Target, an ATP-dependent DNA ligase family profile domain-containing protein from Streptomyces: MSHETPRSLEKDGFRAQLARYADGRVQLRSRKGTDMTPSFPGIRDAALGHLPDDTTFLDGELVVWEAGRLAFERLQQRLARRGASATAGAQTWPAHLVTGVRAGS
Starting binder, a 75-residue minibinder: MKEIIRELLELVLKRAKESGEPVKLIMDGVSEEQKKAFREVFEEFKEEYKEEIREIQLEAEPSSGIAVFIVEAKR

Structure prediction before any mutation:
């Protein structure tokens, strides 16, 4: 059996969508459509600089790490935080969004 | 720290190969110390996978808590 796939990242990642709308707004959305953007303002801001101006929807995986380990329970802690608390949470539990995959590749 | 980013970049490259599109790794919570590590990983990963990578970029502006890797695979 092959062990080459980075299994923990793909299986333990939180499915997310990075959405650019026609009015220029960028949202980070859960698979169920919940707006997670208030909890990840840095990721939203970084995405604004790296998305085309056209309306775009990119699937992605959101991962949170603590001390070199995948920390899914810390993702829940990040999601509970907004504003200055979200900024502090980012320093403790850095988030990583892998995006750019499109249907029809 | 470098191992985590290397694993993520391997995933990113795999996805870039599968999709044929550039794939991004967007990070928050990035310290200036971590940016140094990211620049080191960038150079190491670029050299190690140079036969598979069409282009790789790292954006990590000073005083920003954000870093972005962008990876495009060779076909």
């Amino acid at each position: 059996m092959s062990h080459e796939t980075p299994r923990s990242l793909e299986k333990d990642g939180f499915r997310a969508q990075l959405a650019r709308y026609a009015d220029g707004r960028v949202q980070l959305r859960s698979r169920k459509g919940t707006d997670m953007t208030p909890s990840f303002p840095g990721i939203r801001d970084a995405a604004l600089g790296h998305l085309p101006d056209d309306t775009t929807f990119l699937d992605g995986e959101l991962v949170v790490w603590e001390a070199g380990r995948l920390a899914f329970e810390r993702l829940q802690q990040r999601l509970a935080r907004r504003g200055a608390s979200a900024t502090a949470g980012a320093q403790t539990w850095p988030a990583h969004l892998v995006t750019g995959v499109r249907a029809g590749s | 720290m470098k191992e985590i980013i290397r694993e993520l970049l391997e995933l990113v490259l795999k996805r870039a190969k599968e999709s044929g599109e550039p794939v991004k790794l967007i990070m928050d919570g990035v310290s200036e110390e971590q940016k140094k590590a990211f620049r080191e990983v960038f150079e190491e990963f670029k050299e190690e996978y140079k036969e598979e990578i069409r282009e790789i970029q790292l954006e990590a502006e000073p005083s920003s808590g954000i870093a972005v890797f962008i990876v495009e695979a060779k076909r």

The target sequence may be one domain of a longer protein. Effects on binding were judged in silico, from a model's score for the interface, and the structures were modelled too; nothing was measured.

The modelled site on the target combined a greasy surface with a few charged and polar groups. Its central strand, H96 to G100, ran beside the binder's first strand, and K24 and I26 of the binder paired with T99 and L97 through their backbones. Around it lay a helical patch (G42, I43, A46, A47, H50), a loop with L51 and P52, and the exposed ring of W65. Charge came from E61 and R78. In the starting binder, helix 1 placed I4 against W65, L8 against H96 and V12 against V98, while R15 formed a salt bridge with E61. D28, in the loop after strand 1, formed one with R78. From strands 2 and 3, E59 and V68 met H50, and I66 met G42 and A46.

Each design below introduced its swaps into the current lead, which at first was the starting binder.

## Design 1: G20F and E21F

Two neighboring swaps, G20F and E21F, were made in the loop between helix 1 and strand 1. Predicted binding was reduced, and the current lead stayed in place. Neither G20 nor E21 had a lasting target contact beforehand, and the model could not place either phenylalanine reliably. Two large, greasy rings in an exposed loop may simply have found no surface to cover.

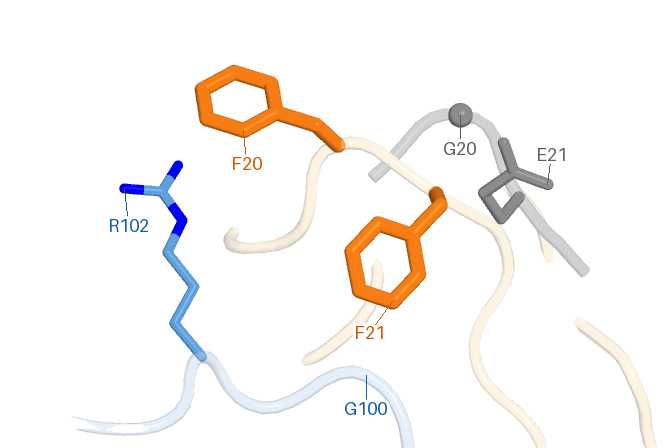
Close-up of G20F and E21F, with the old side chains in gray, the new ones in orange and target residues G100 and R102 in blue. Each close-up shows one of several predicted models, with close polar atoms joined by dashes; the description keeps to bonds found in a majority of the models.

## Design 2: L8I and E21K

This design paired L8I, in helix 1, with E21K, in the loop that follows it. The pair was predicted to impair binding, so the lead did not change. L8 had rested on the target's H96, whereas I8 had no dependable position in the model; nor did K21, at a site that had made no steady contact before. Leucine and isoleucine are equally greasy, so a difference in side-chain shape may have mattered, but the two swaps were not separated.

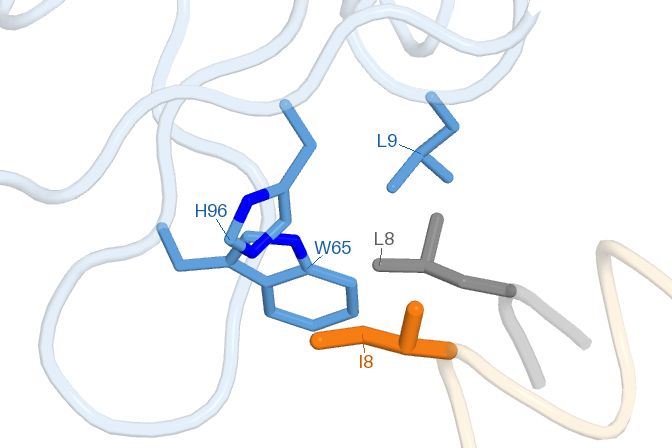
Close-up of L8I, with target residues L9, W65 and H96.

## Design 3: E59K

The single swap E59K reversed a charge on strand 2. Predicted binding was unchanged, and the current lead was kept. E59 had hydrogen-bonded to the target's H50 and lain against it; K59 kept the contact but lost the hydrogen bond. The lost bond was probably worth little here.

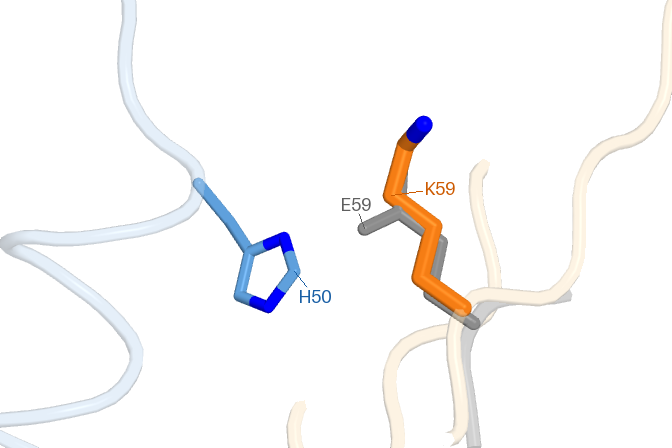
Close-up of E59K, with target residue H50.

## Design 4: I4L and D28E

I4L changed the start of helix 1, and D28E lengthened an acidic side chain in the loop after strand 1. Predicted binding was improved, and this design became the current lead. L4 still covered W65 but no longer touched G68. E28 kept the salt bridge with R78 and the hydrogen bond to the backbone of A95, then added hydrogen bonds to the backbones of G42 and I43 and contacts with A90 and P94. Glutamate's extra length probably let the same charge reach more of the pocket, though I4L was never tested alone.

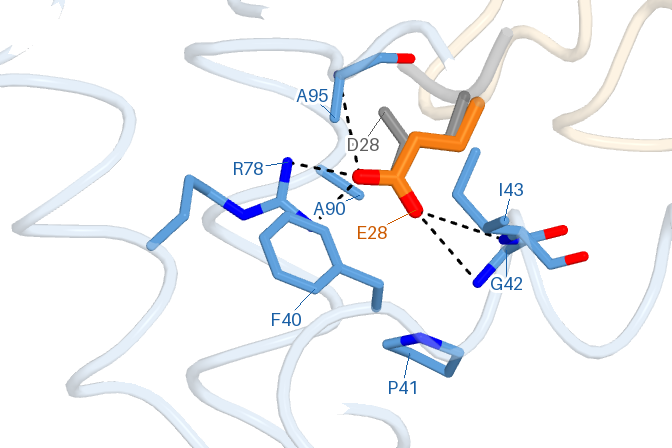
Close-up of D28E, with target residues F40, P41, G42, I43, R78, A90 and A95.

## Design 5: I26L

One swap, I26L, was made in the middle of strand 1. It was predicted to improve binding, and the design was carried forward as the current lead. In the preceding model I26 touched only L97, which it also paired with through its backbone. L26 kept both interactions and reached A47 as well. Leucine is no larger than isoleucine, so its different shape may have suited this greasy spot better.

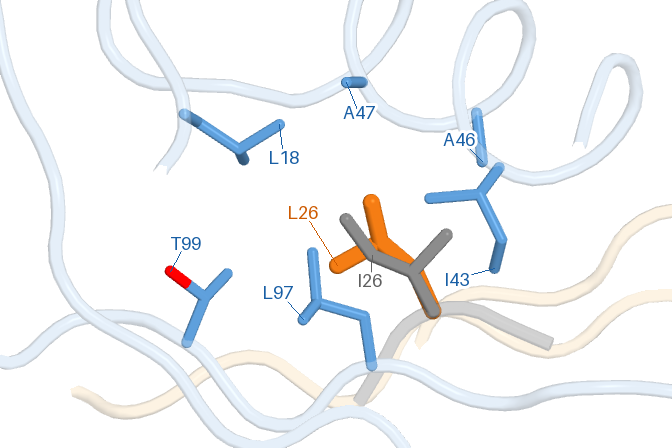
Close-up of I26L, with target residues L18, I43, A46, A47, L97 and T99.

## Design 6: L4F, L11R, V12A and L26I

Three swaps fell in helix 1 (L4F, L11R and V12A), and L26I restored the earlier strand residue. Predicted binding was weaker, leaving the lead as it was. F4 gained H96 while keeping W65, and R11 settled against L9. A12, however, lost V98, and I26 lost A47. The smaller alanine probably could not span the gap to V98, but the loss cannot be assigned to any one swap.

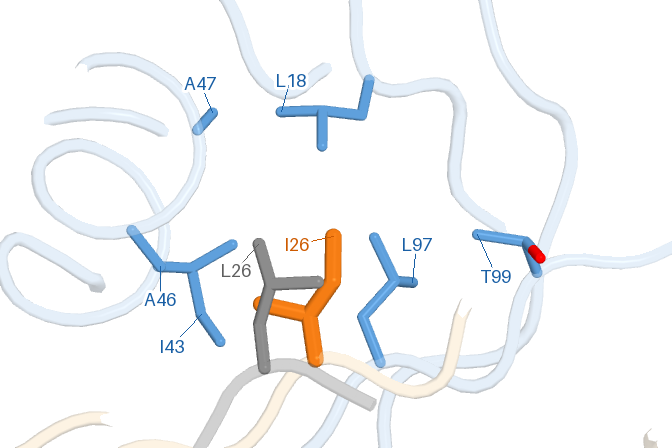
Close-up of L26I, with target residues L18, I43, A46, A47, L97 and T99.

## Design 7: R15Y and K24L

R15Y replaced a charged helix residue with an aromatic one, and K24L replaced a charged strand residue with a greasy one. Predicted binding was unchanged, and the current lead remained. R15's salt bridge with E61 disappeared, and Y15 found no steady partner. At position 24, the lysine side chain's hydrogen bond to the backbone of H50 gave way to leucine's contact with V101, while the backbone pairing with T99 survived. Polar losses and greasy gains may have offset each other.

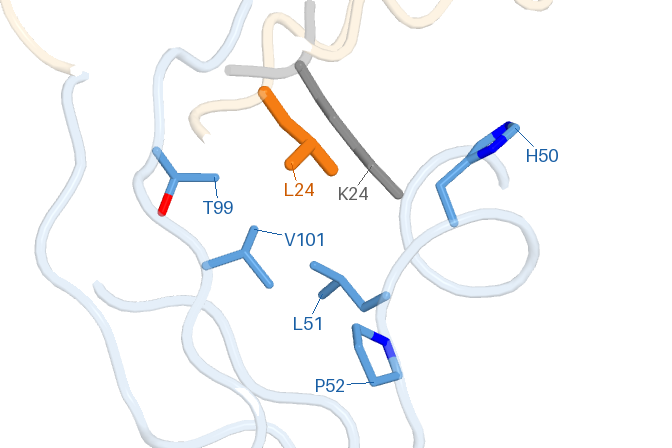
Close-up of K24L, with target residues H50, L51, P52, T99 and V101.

## Design 8: L25F, L26Y, E59G and E61T

L25F and L26Y put two aromatic residues side by side on strand 1, while E59G and E61T removed two acids from strand 2. Predicted binding was much weaker, and the lead was retained. The new rings did make contacts, F25 with H96 and V98, and Y26 with L18, A46, A47, L97 and T99. But G59 lost the hydrogen bond to H50, and the unswapped helix residues E7, L8 and V12 lost W65, H96 and V98 respectively. The added bulk may have pushed helix 1 away.

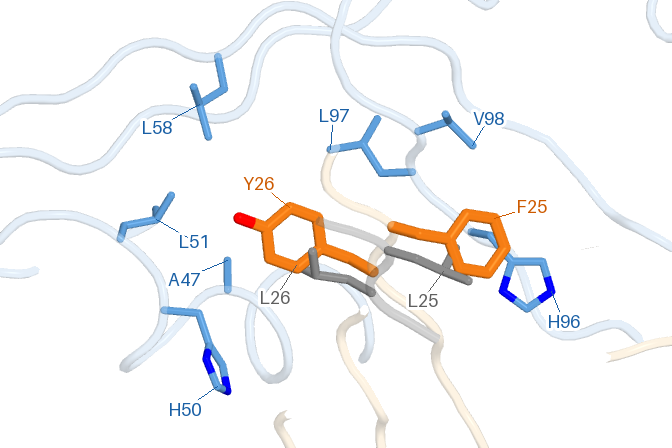
Close-up of L25F and L26Y, with target residues A47, H50, L51, L58, H96, L97 and V98.

## Design 9: S19Q, V23I, E28Y and I66D

Four scattered swaps were combined: S19Q at the end of helix 1, V23I at the start of strand 1, E28Y in the following loop and I66D on strand 3. Predicted binding was greatly reduced, and the current lead stood. None of the new side chains could be placed with confidence. E28 had held R78 and the backbones of G42, I43 and A95, and I66 had covered D45 and A46. An acid at position 66 would probably be repelled by D45, but the damage cannot be divided among the four.

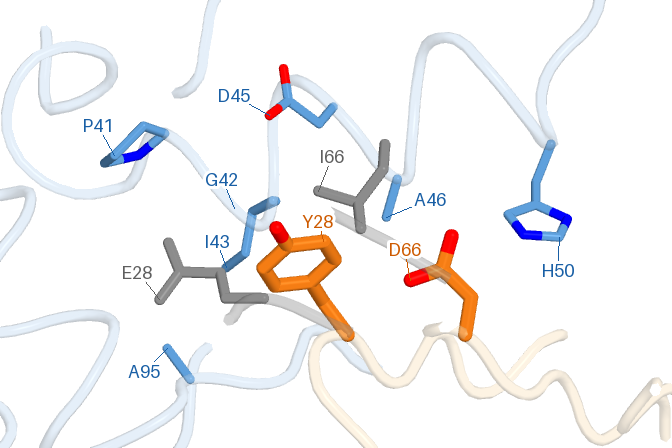
Close-up of E28Y and I66D, with target residues P41, G42, I43, D45, A46, H50 and A95.

## Design 10: E7M, L11Y, K24Y and M27S

E7M and L11Y altered helix 1, and K24Y and M27S altered strand 1. Predicted binding was much stronger, and the design became the current lead. M7 left W65 for P6 and L70. Y11 lay against L9 and V98, where L11 had made only glancing contact. Y24 covered L51, P52 and F57 and kept its backbone bond to T99, while S27 stayed near H96 and hydrogen-bonded to it. R15, unswapped, exchanged its salt bridge with E61 for a hydrogen bond to the backbone of D59. Large aromatic side chains probably suited these greasy patches, although the four swaps were never tested apart.

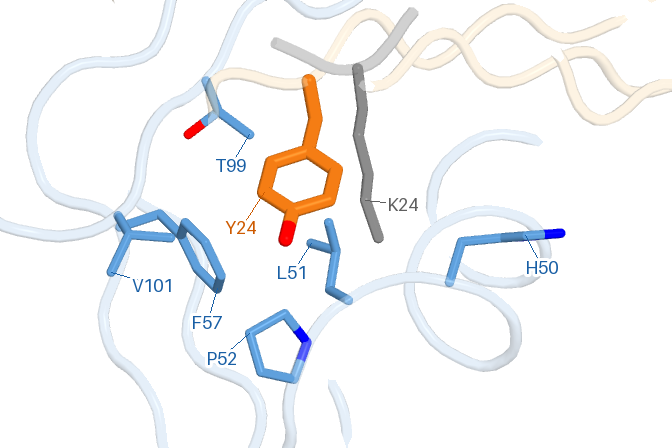
Close-up of K24Y, with target residues H50, L51, P52, F57, T99 and V101.

## Design 11: R15N and E28L

R15N shortened a polar helix residue, and E28L removed the loop's acid. The pair was predicted to impair binding, and the lead was unaltered. N15 exchanged the backbone of D59 for that of T99 and touched G100. L28 still met G42 and I43 and kept its backbone pairing with A95, but lost the salt bridge with R78 and every side-chain hydrogen bond. Leucine has no charge to offer R78, a likely part of the cost.

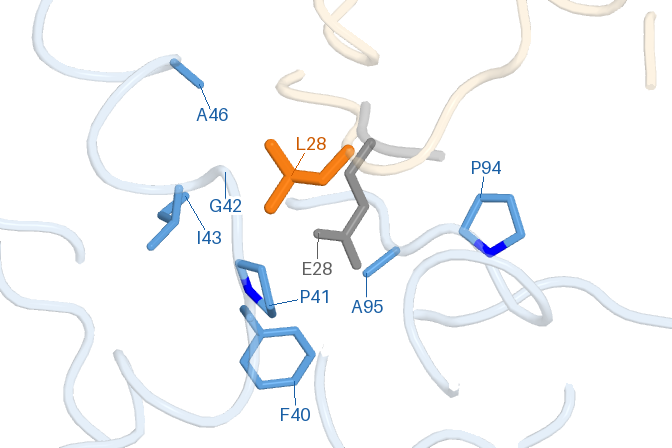
Close-up of E28L, with target residues F40, P41, G42, I43, A46, P94 and A95.

## Design 12: L8N and Y11R

Both swaps, L8N and Y11R, placed polar side chains on the contact face of helix 1. Predicted binding was weaker, and the current lead was not replaced. L8 had covered L9 and H96; N8 touched W65 instead. Y11 had covered L9 and V98, whereas R11 only brushed D12, E61 and L70. Polar groups were probably a poor match for this greasy surface.

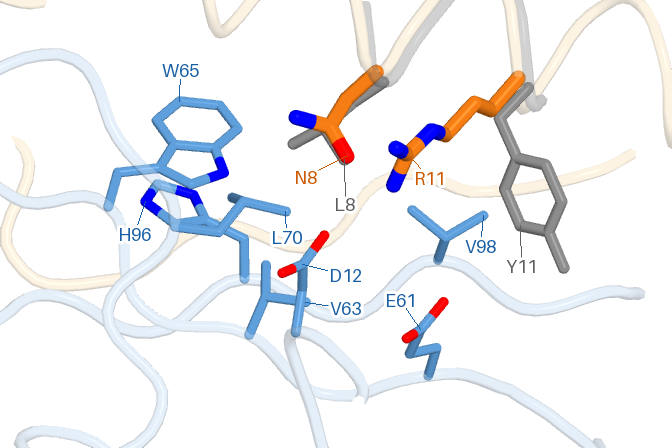
Close-up of L8N and Y11R, with target residues D12, E61, V63, W65, L70, H96 and V98.

## Design 13: E28K and F38V

E28K reversed the charge in the loop after strand 1, and F38V trimmed a residue of helix 2. Predicted binding was reduced, so the lead carried over. K28 kept only G42 from E28's broad set of contacts. Position 38 had no steady target contact before or after. Lysine and R78 are both positive, so repulsion probably contributed.

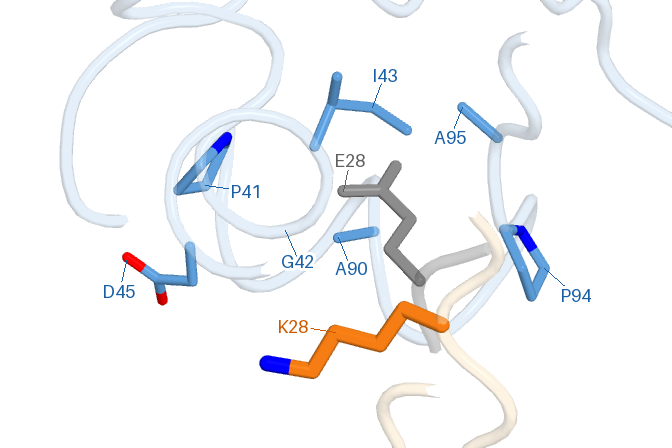
Close-up of E28K, with target residues P41, G42, I43, D45, A90, P94 and A95.

## Design 14: F42Y

A single swap, F42Y, was made in helix 2. It left predicted binding unchanged, and the current lead was kept. Neither side chain had a steady contact with the target, which fits the flat result.

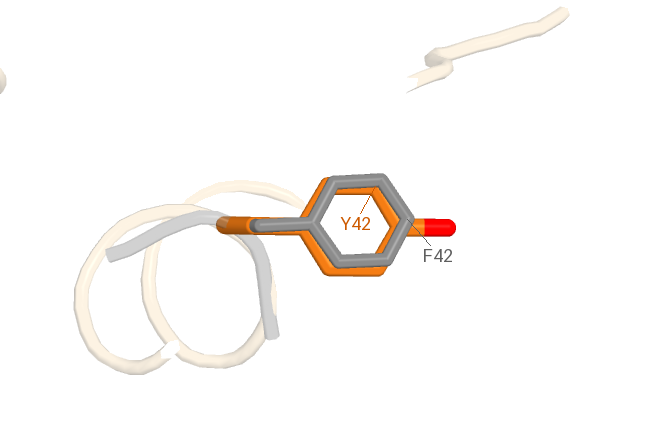
Close-up of F42Y, with no target residue close enough to be drawn.

## Design 15: I5L, V12A, E21R and V30A

I5L and V12A fell in helix 1, E21R in the loop after it and V30A in the loop after strand 1. Predicted binding was stronger, and this design became the current lead. The swapped residues do not show why: positions 5 and 30 had no steady contact, A12 only grazed V98, and R21 only grazed V101. The gains appeared elsewhere, as M1 met H96, R15 hydrogen-bonded to the backbone of G100, and E61 hydrogen-bonded to H50.

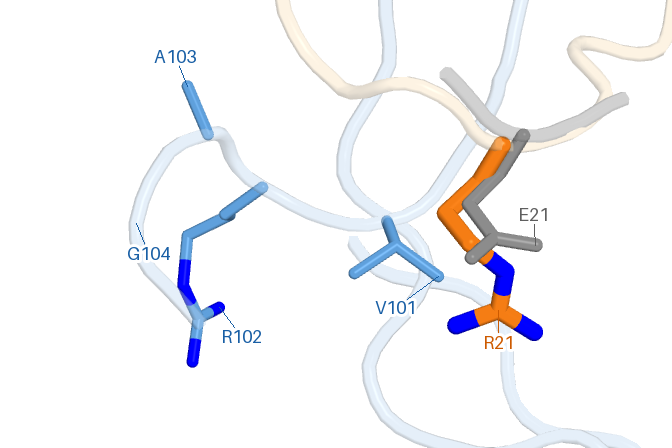
Close-up of E21R, with target residues V101, R102, A103 and G104.

## Design 16: M1P, Y11R, K14R and E61D

M1P, Y11R and K14R changed helix 1 and the residue before it, and E61D shortened an acid on strand 2. Predicted binding was reduced, and the lead was unchanged. P1 lost H96. R11 kept L9 but lost T5, P6, E61 and V98. R14 lost K14's hydrogen bond to the backbone of H3, and D61 no longer reached H50, probably because aspartate is shorter. R15 regained its salt bridge with E61, evidently without making up the difference.

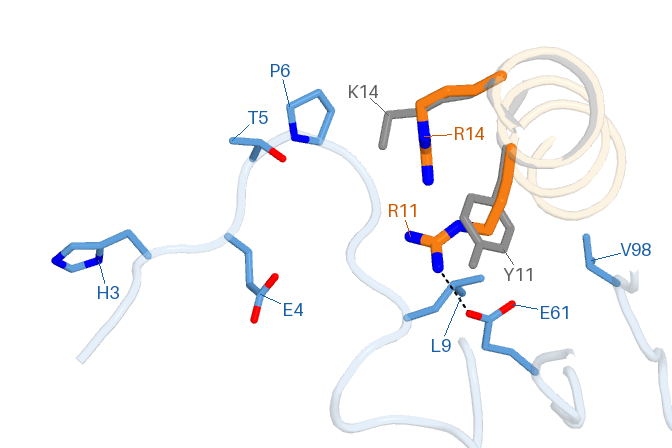
Close-up of Y11R and K14R, with target residues H3, E4, T5, P6, L9, E61 and V98.

## Overall best design

Design 15 remained the best, with predicted binding much stronger than that of the starting binder. It carried I4L, I5L, E7M, L11Y, V12A, E21R, K24Y, I26L, M27S, D28E and V30A.

Final binder: MKELLRMLLEYALKRAKESGRPVYLLSEGASEEQKKAFREVFEEFKEEYKEEIREIQLEAEPSSGIAVFIVEAKR

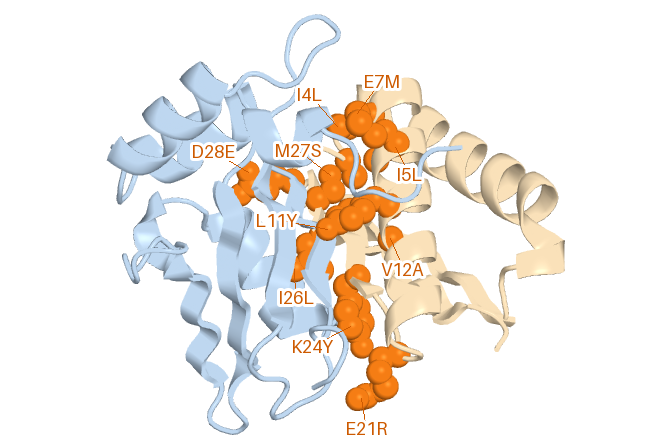
The whole final complex, with the target in pale blue, the binder in pale orange and the side chains that differ from the start as orange spheres.

## What this target wants from a binder

The predictions favored a glutamate at binder position 28, where it met R78 and the backbones of G42, I43 and A95. Leucine, lysine and tyrosine there all appeared in weaker designs, though always beside other swaps. At position 26 they favored leucine over isoleucine, the clearest lesson because that swap was tested alone.

Tyrosines at positions 11 and 24 came in with the largest gain, covering L9 and V98, and L51 and P52. Arginine at 11 featured in two weaker designs, again in company. Leucine at position 8 was likewise worth keeping for H96. Arginine at 15 was a weaker preference: tyrosine there was neutral in an early design, and asparagine came with a loss.

What to avoid, on this evidence, is polar side chains on the greasy face of helix 1, paired aromatics at 25 and 26, and loss of the acid at 28. Position 59 tolerated lysine and position 42 tolerated tyrosine, so neither seemed to carry the interface.